# Nanobody substitutions against a glycine cleavage system H protein

The target is a glycine cleavage system H protein from Planctomycetota, a small lipoyl carrier, and the sequence may cover only one domain of it. The site is a patch of β-strands bordered by loops and a helical segment. All structures and outcomes here are model predictions, and none has been tested experimentally.

Target: MLPQNFYYTKDHEWAAIDGDIATIGITDYAQHSLGEITYIELPSAKKHLKAHDILAVVESSKAASDVYSPLAGTVFAVNDELSSRPELMNNDCYNDGWICKIKISSPAEVKNLMTAAQYEAYLKKI

Starting nanobody: QVQLVESGGGLVQAGGSLTLSCVASGRTDDLTNVGWFRQAPGKEREFVAAINLDFSYTNYADSVKGRFTISRDDAKNTVYLQMNSLKPEETAVYYCAATDRATDMTKGKFYDYWGQGTQVTVSS

Predicted starting complex, target first:
Amino acid sequence: MLPQNFYYTKDHEWAAIDGDIATIGITDYAQHSLGEITYIELPSAKKHLKAHDILAVVESSKAASDVYSPLAGTVFAVNDELSSRPELMNNDCYNDGWICKIKISSPAEVKNLMTAAQYEAYLKKI
Amino acid sequence: QVQLVESGGGLVQAGGSLTLSCVASGRTDDLTNVGWFRQAPGKEREFVAAINLDFSYTNYADSVKGRFTISRDDAKNTVYLQMNSLKPEETAVYYCAATDRATDMTKGKFYDYWGQGTQVTVSS
């Protein structure tokens, strides 16, 4: 089930926004496309990101894929659970499979992200 | 190494207030998250509140939001938990915990340093 209150990118990342904090992960479409995820390179704490900077690299049995930041911000927390349990990104991608939290530096960029309805429509075209 | 010492626990009537202190000593310059956890008899330890020292970002368990406030005094290497409108079910040993990792502040397993605990008893 696609969370209706999240924002989405064409690269299949999600952002859950609360005030100036965004929690970021990959969508169900992304985790299905990747297959069994075996490893993630988490971002460094305090890393400054621009929109579309690489924040993580996900490795699966099939491939490695970059995860891009939906928004500009500074990383202030990472999900260290994924170091020992990367399969959370397959099994619970919208909840326990979150990757990092950023403090948003450019809030106006949210208008560039897709709503759930827009992302659903996008998925039908690809 | 980091040592954490809690103080300020005690007996208080329901509706009352207490302030807990957690004094950190040792190699404290790299600490990122400081949190409070509590454990009532026969229950699992649970998250109460935490602060990220780099961003002053705070997080509270839903059961304490609006009543508890976490704060810090960097000059004293001290984190405080102000507990207002205390309820009998909040009787527990309260532990201070700290880590140098920028990780999920609500999960006890990610905290490397723990204090001895301070007893809080809320009488009805």

Residues are numbered sequentially along each chain, with no antibody scheme. The nanobody's CDR2 lies around target F76, while CDR3 follows the target backbone at V78 toward the acidic D80 and E81. Substitutions are always in the nanobody. Each round modifies and is compared with the template, the best design so far.

## Round 1: Y57G

Y57 in CDR2 rests against target I21 and F76. Replacing it with glycine is predicted to impair binding severely. The variant has no reliable placement, probably because removing the ring leaves this hydrophobic patch uncovered.

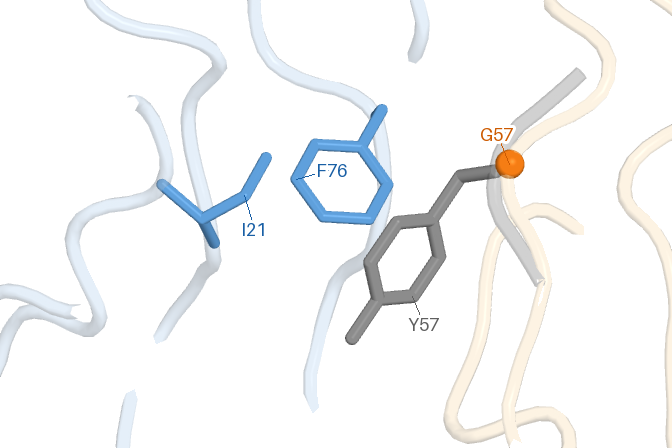
Y57G on the template's pose, with the old side chain gray, the new residue orange and target I21 and F76 blue. These views use one predicted model apiece and draw its polar contacts as dashes; the text goes by what most predictions agree on, which may be fewer bonds.

## Round 2: K109R

K109 in CDR3 forms a salt bridge with target E81. With arginine, predicted affinity decreases sharply, and the model cannot settle on a complex. The charge is conserved, so the bulkier, flat guanidinium group may fit poorly where lysine's amine sits.

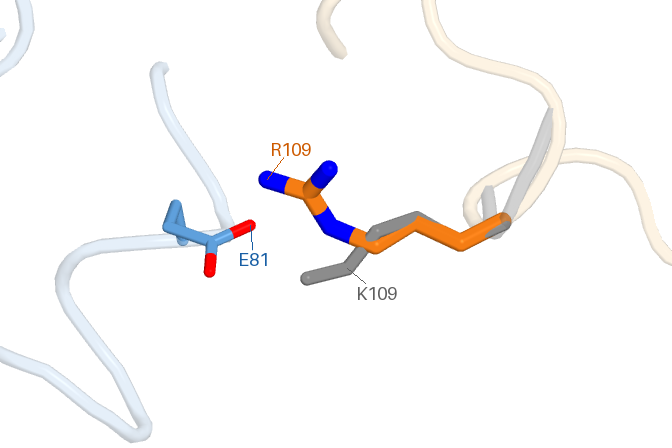
K109R on the template's pose, beside target E81.

## Round 3: N52Y+D54L+A102S+F110M

In CDR2, N52 hydrogen-bonds to the backbone of target F76 and D54 pairs with target K46. In CDR3, A102 makes a backbone-to-backbone hydrogen bond with target V78, and F110 lies against target D80 and E81. Computed binding goes far down, with no dependable pose. Losing the amide and the charge in CDR2 could contribute, but the four effects cannot be separated.

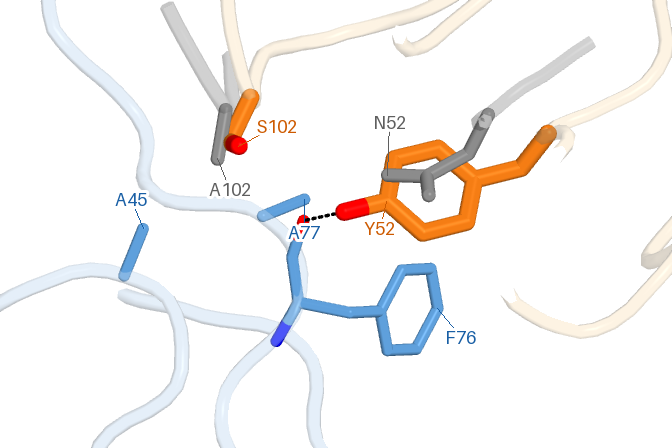
A102S and N52Y near target A45, F76 and A77.

## Round 4: N52R+D104F

N52 bonds to the backbone of target F76, and D104 in CDR3 sits against target W98. The pair is predicted to be very harmful, and the binding mode becomes uncertain. Both new side chains are much larger, so crowding at either position is plausible.

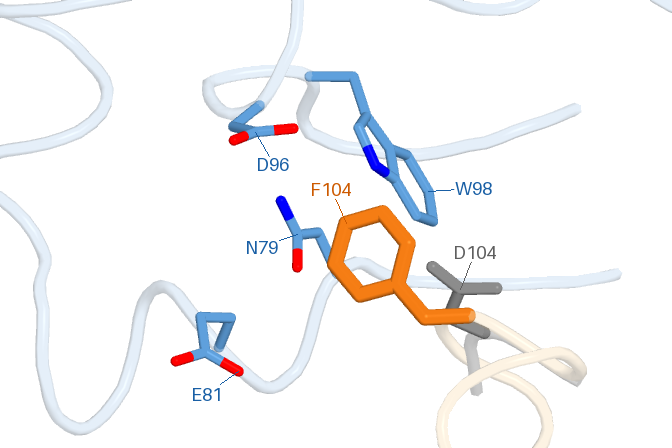
D104F on the template's pose, among target N79, E81, D96 and W98.

## Round 5: R101E

R101 in CDR3 only grazes target D80. Glutamate here is far inferior by the score and yields no trustworthy complex. Reversing the charge probably creates repulsion near target D80 and E81, which can matter even without close contact.

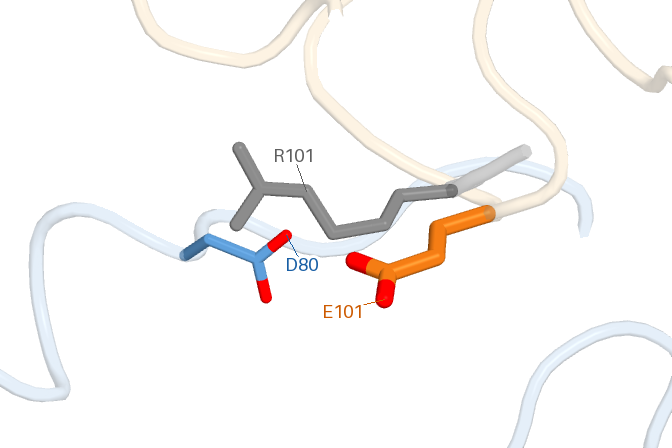
R101E beside target D80.

## Round 6: D54N+R101S

D54 has its salt bridge to target K46, and R101 lies at the fringe of target D80. Predicted affinity decreases steeply, leaving the pose unresolved. Each substitution removes a charge that complements the nearby target surface, so either could be responsible.

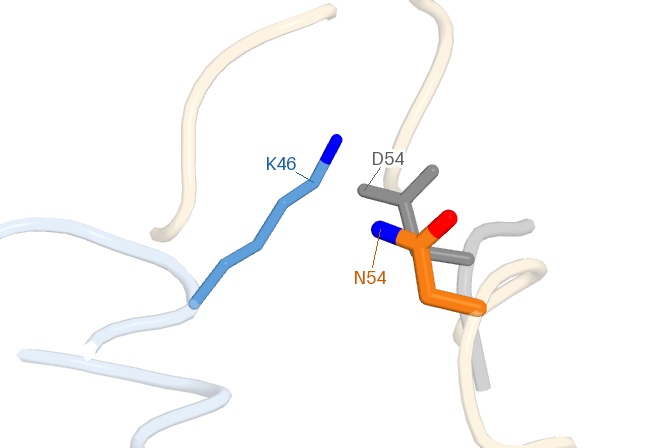
D54N beside target K46.

## Round 7: S56D+D104N

S56 in CDR2 has no lasting contact with the target, while D104 leans on target W98. Together the substitutions are predicted to impair binding greatly. No convincing pose emerges, and the contacts do not explain why, since asparagine nearly matches aspartate in shape.

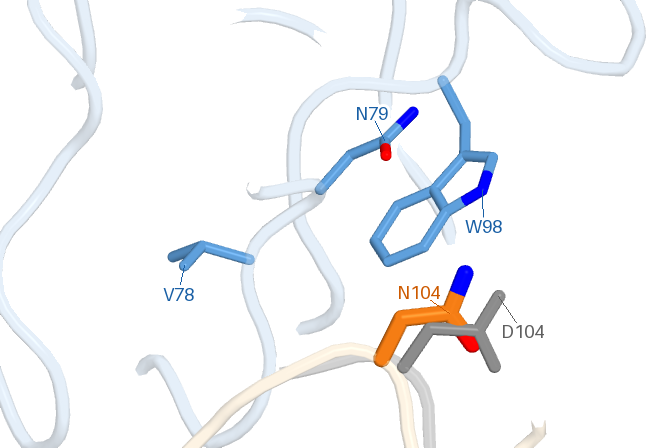
D104N near target V78, N79 and W98.

## Round 8: F110W

F110 in CDR3 lies against target D80 and E81. Computed binding goes up with tryptophan, and this variant becomes the template. W110 touches the same residues. Its larger ring may cover them more fully, and the indole NH may suit their polar surroundings.

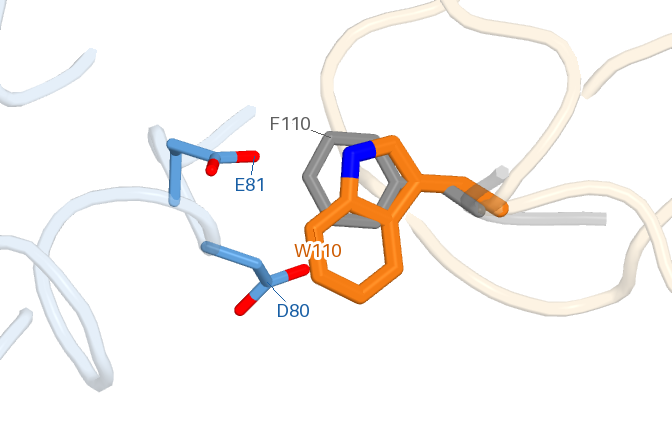
F110W beside target D80 and E81.

## Round 9: D54W+A102W+K109H+W110N

D54 and K109 form salt bridges with target K46 and E81, A102 bonds to the backbone of target V78, and W110 covers target D80 and E81. The combination is predicted to be highly harmful and cannot be placed with confidence. It gives up both charge pairs and the ring at 110 while adding bulk beside the target strand, and any of these could matter.

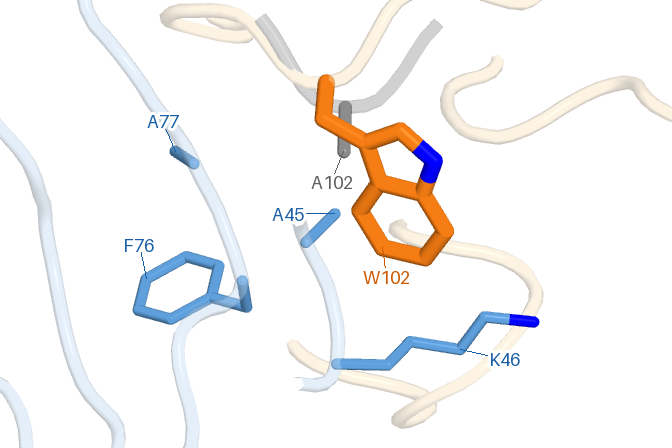
A102W among target A45, K46, F76 and A77.

## Round 10: A102I+D104N

A102 pairs with the backbone of target V78, and D104 contacts target W98. Computed binding goes down heavily, and the pose is in doubt. A branched isoleucine may obstruct the close approach of the backbones, although D104N could also account for the loss.

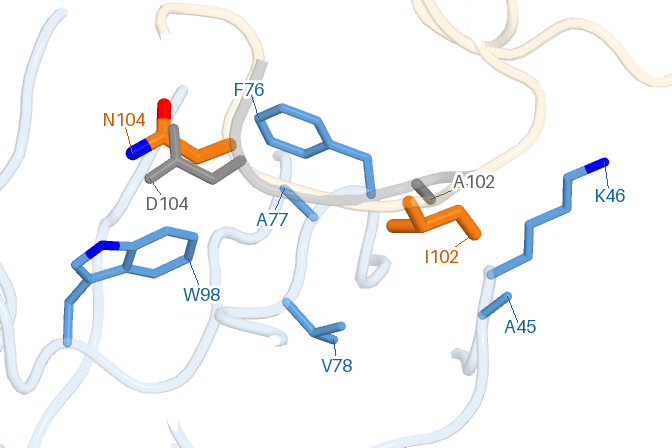
A102I and D104N near target A45, K46, F76, A77, V78 and W98.

## Round 11: F55Y+Y57R+A102P+T103G

In CDR2, F55 touches target T74, F76 and K103, and Y57 covers target I21 and F76. In CDR3, A102 and T103 both bond to the backbone of target V78, with T103 also bonding to target D80. Predicted affinity decreases drastically, and no reliable complex forms. The hydrophobic contact and the hydrogen-bonding segment are probably both disturbed.

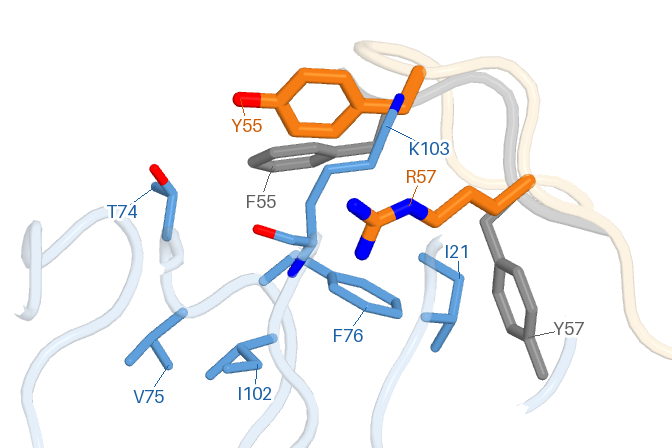
F55Y and Y57R on the template's pose, near target I21, T74, F76 and K103.

## Round 12: F55I+D100N

F55 lies against target T74, F76 and K103, whereas D100 in CDR3 makes no persistent target contact. This pair is predicted to improve binding, and both substitutions enter the template.

I55 keeps target F76 and K103 but loses T74, N100 stays out of contact, and the salt bridge from D54 to target K46 disappears. These contacts do not explain the gain. Isoleucine may fit better, or removing a negative charge may help near an acidic surface.

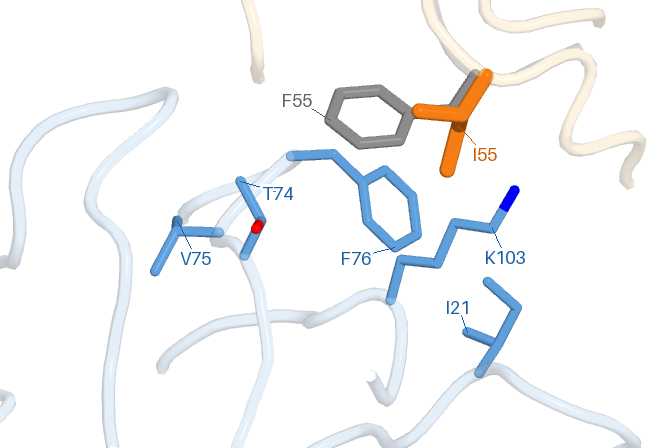
F55I among target I21, T74, V75, F76 and K103.

## Round 13: Y57M+T103W

Y57 covers target I21 and F76, and T103 hydrogen-bonds to target D80 and the V78 backbone. The variant is much inferior to the template by the score, with no well-defined pose. Methionine lacks a flat ring, and tryptophan replaces a small hydroxyl-bearing side chain with a bulky one, so both are plausible causes.

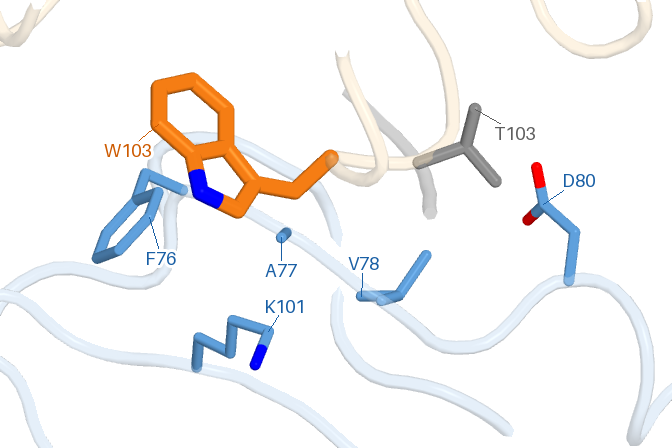
T103W near target F76, A77, V78, D80 and K101.

## Round 14: T32V+D54E+S56D+M105I

D54 now only brushes target K46. T32 in CDR1, S56 in CDR2 and M105 in CDR3 have no stable target contacts. Predicted affinity increases, and all four substitutions are carried forward.

E54 restores the salt bridge with target K46, plausibly through its longer reach, while V32, D56 and I105 stay out of steady contact. The bridge is an attractive explanation, but D54E is not tested alone. That S56D is tolerated here casts suspicion on D104N in round 7.

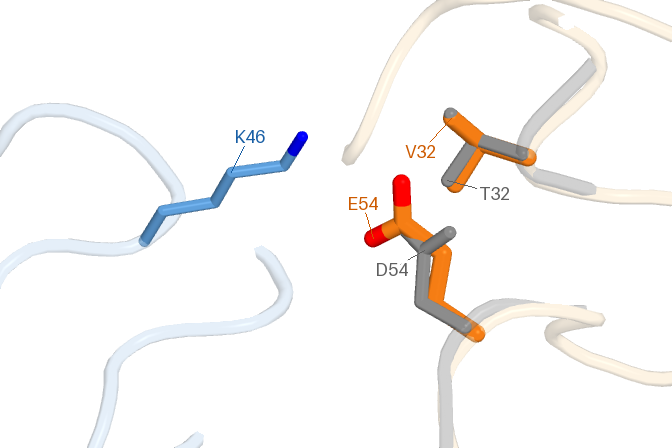
Close-up of D54E and T32V, with target K46.

## Round 15: A102P

A102 makes its backbone hydrogen bond with target V78. Proline is predicted to be very harmful. P102 nevertheless keeps that bond and gains a contact with target A45, so the contacts do not account for the drop. Its rigid ring may strain the loop.

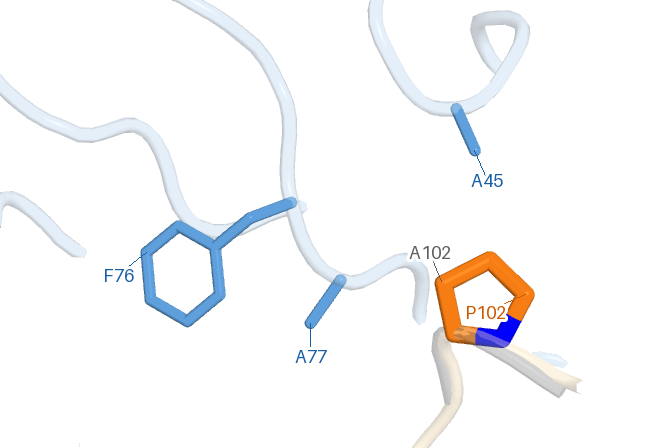
A102P near target A45, F76 and A77.

## Round 16: Y57K

Y57 still rests on target I21 and F76. With lysine, computed binding goes down sharply and the placement becomes unreliable. A flexible, charged chain probably covers this patch poorly, consistent with the need for a ring suggested by round 1.

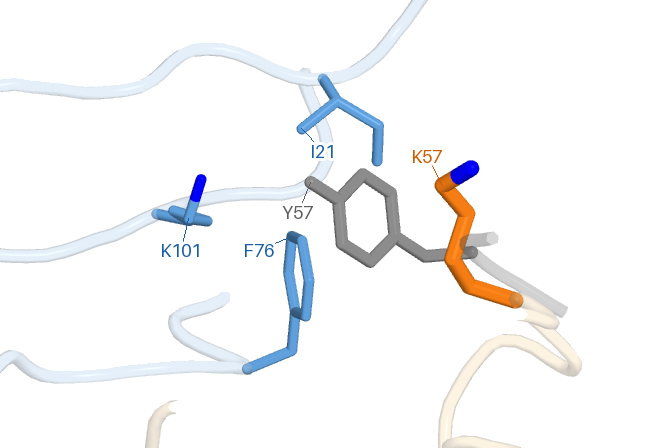
Y57K near target I21, F76 and K101.

## Round 17: Y57F+R101M+T103I+D104N

Y57 contacts target I21 and F76, and R101 by now has a salt bridge with target D80. T103 bonds to target V78 and D80, and D104 sits against target W98. The set is predicted to impair binding severely and gives no credible pose. It removes a charge and a hydroxyl facing target D80 and includes D104N again, so it cannot show whether phenylalanine alone would serve at 57.

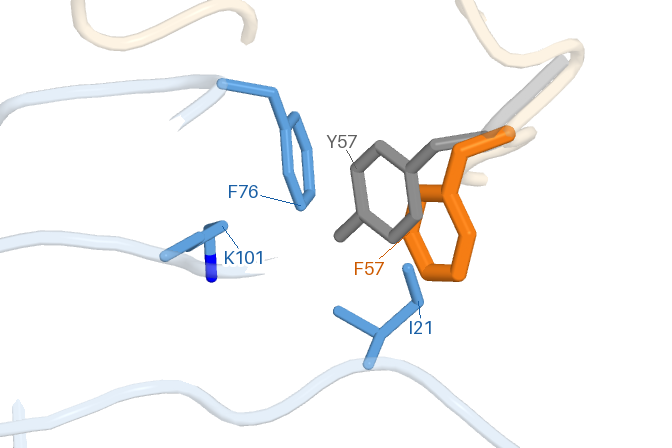
Y57F on the template's pose, near target I21, F76 and K101.

## The final design

The best design is the template from round 14, carrying T32V+D54E+F55I+S56D+D100N+M105I+F110W. Its predicted binding is far better than that of the starting nanobody, and its interface is modelled with confidence.

Final nanobody: QVQLVESGGGLVQAGGSLTLSCVASGRTDDLVNVGWFRQAPGKEREFVAAINLEIDYTNYADSVKGRFTISRDDAKNTVYLQMNSLKPEETAVYYCAATNRATDITKGKWYDYWGQGTQVTVSS

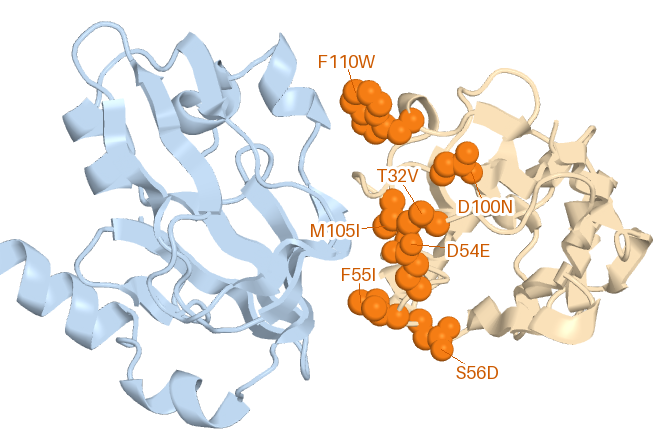
The final complex, with the target pale blue, the nanobody pale orange and side chains that differ from the start as orange spheres.

## What this target wants from a binder

The predictions favor hydrophobic cover around target F76. Nanobody Y57 spans target I21 and F76, and I55 meets target F76 and K103. Aliphatic bulk serves at 55, whereas glycine or lysine at 57 is strongly disfavored.

Along target V78, the predictions favor small residues that let CDR3 approach the backbone: A102 for main-chain pairing and T103 for hydrogen bonds to target V78 and D80. Proline at 102 is best avoided. Bulky residues at either position also fare poorly, though only in combinations.

Around this core, the modelled interface uses complementary charges: nanobody E54 for target K46, R101 for target D80 and K109 for target E81. Acid at 101 is disfavored, as is even arginine at 109. Tryptophan is preferred to phenylalanine at 110, where it finally rests on target D80. Nanobody D104, against target W98, is worth keeping: every variant that replaces it has much weaker predicted binding, although none changes it alone.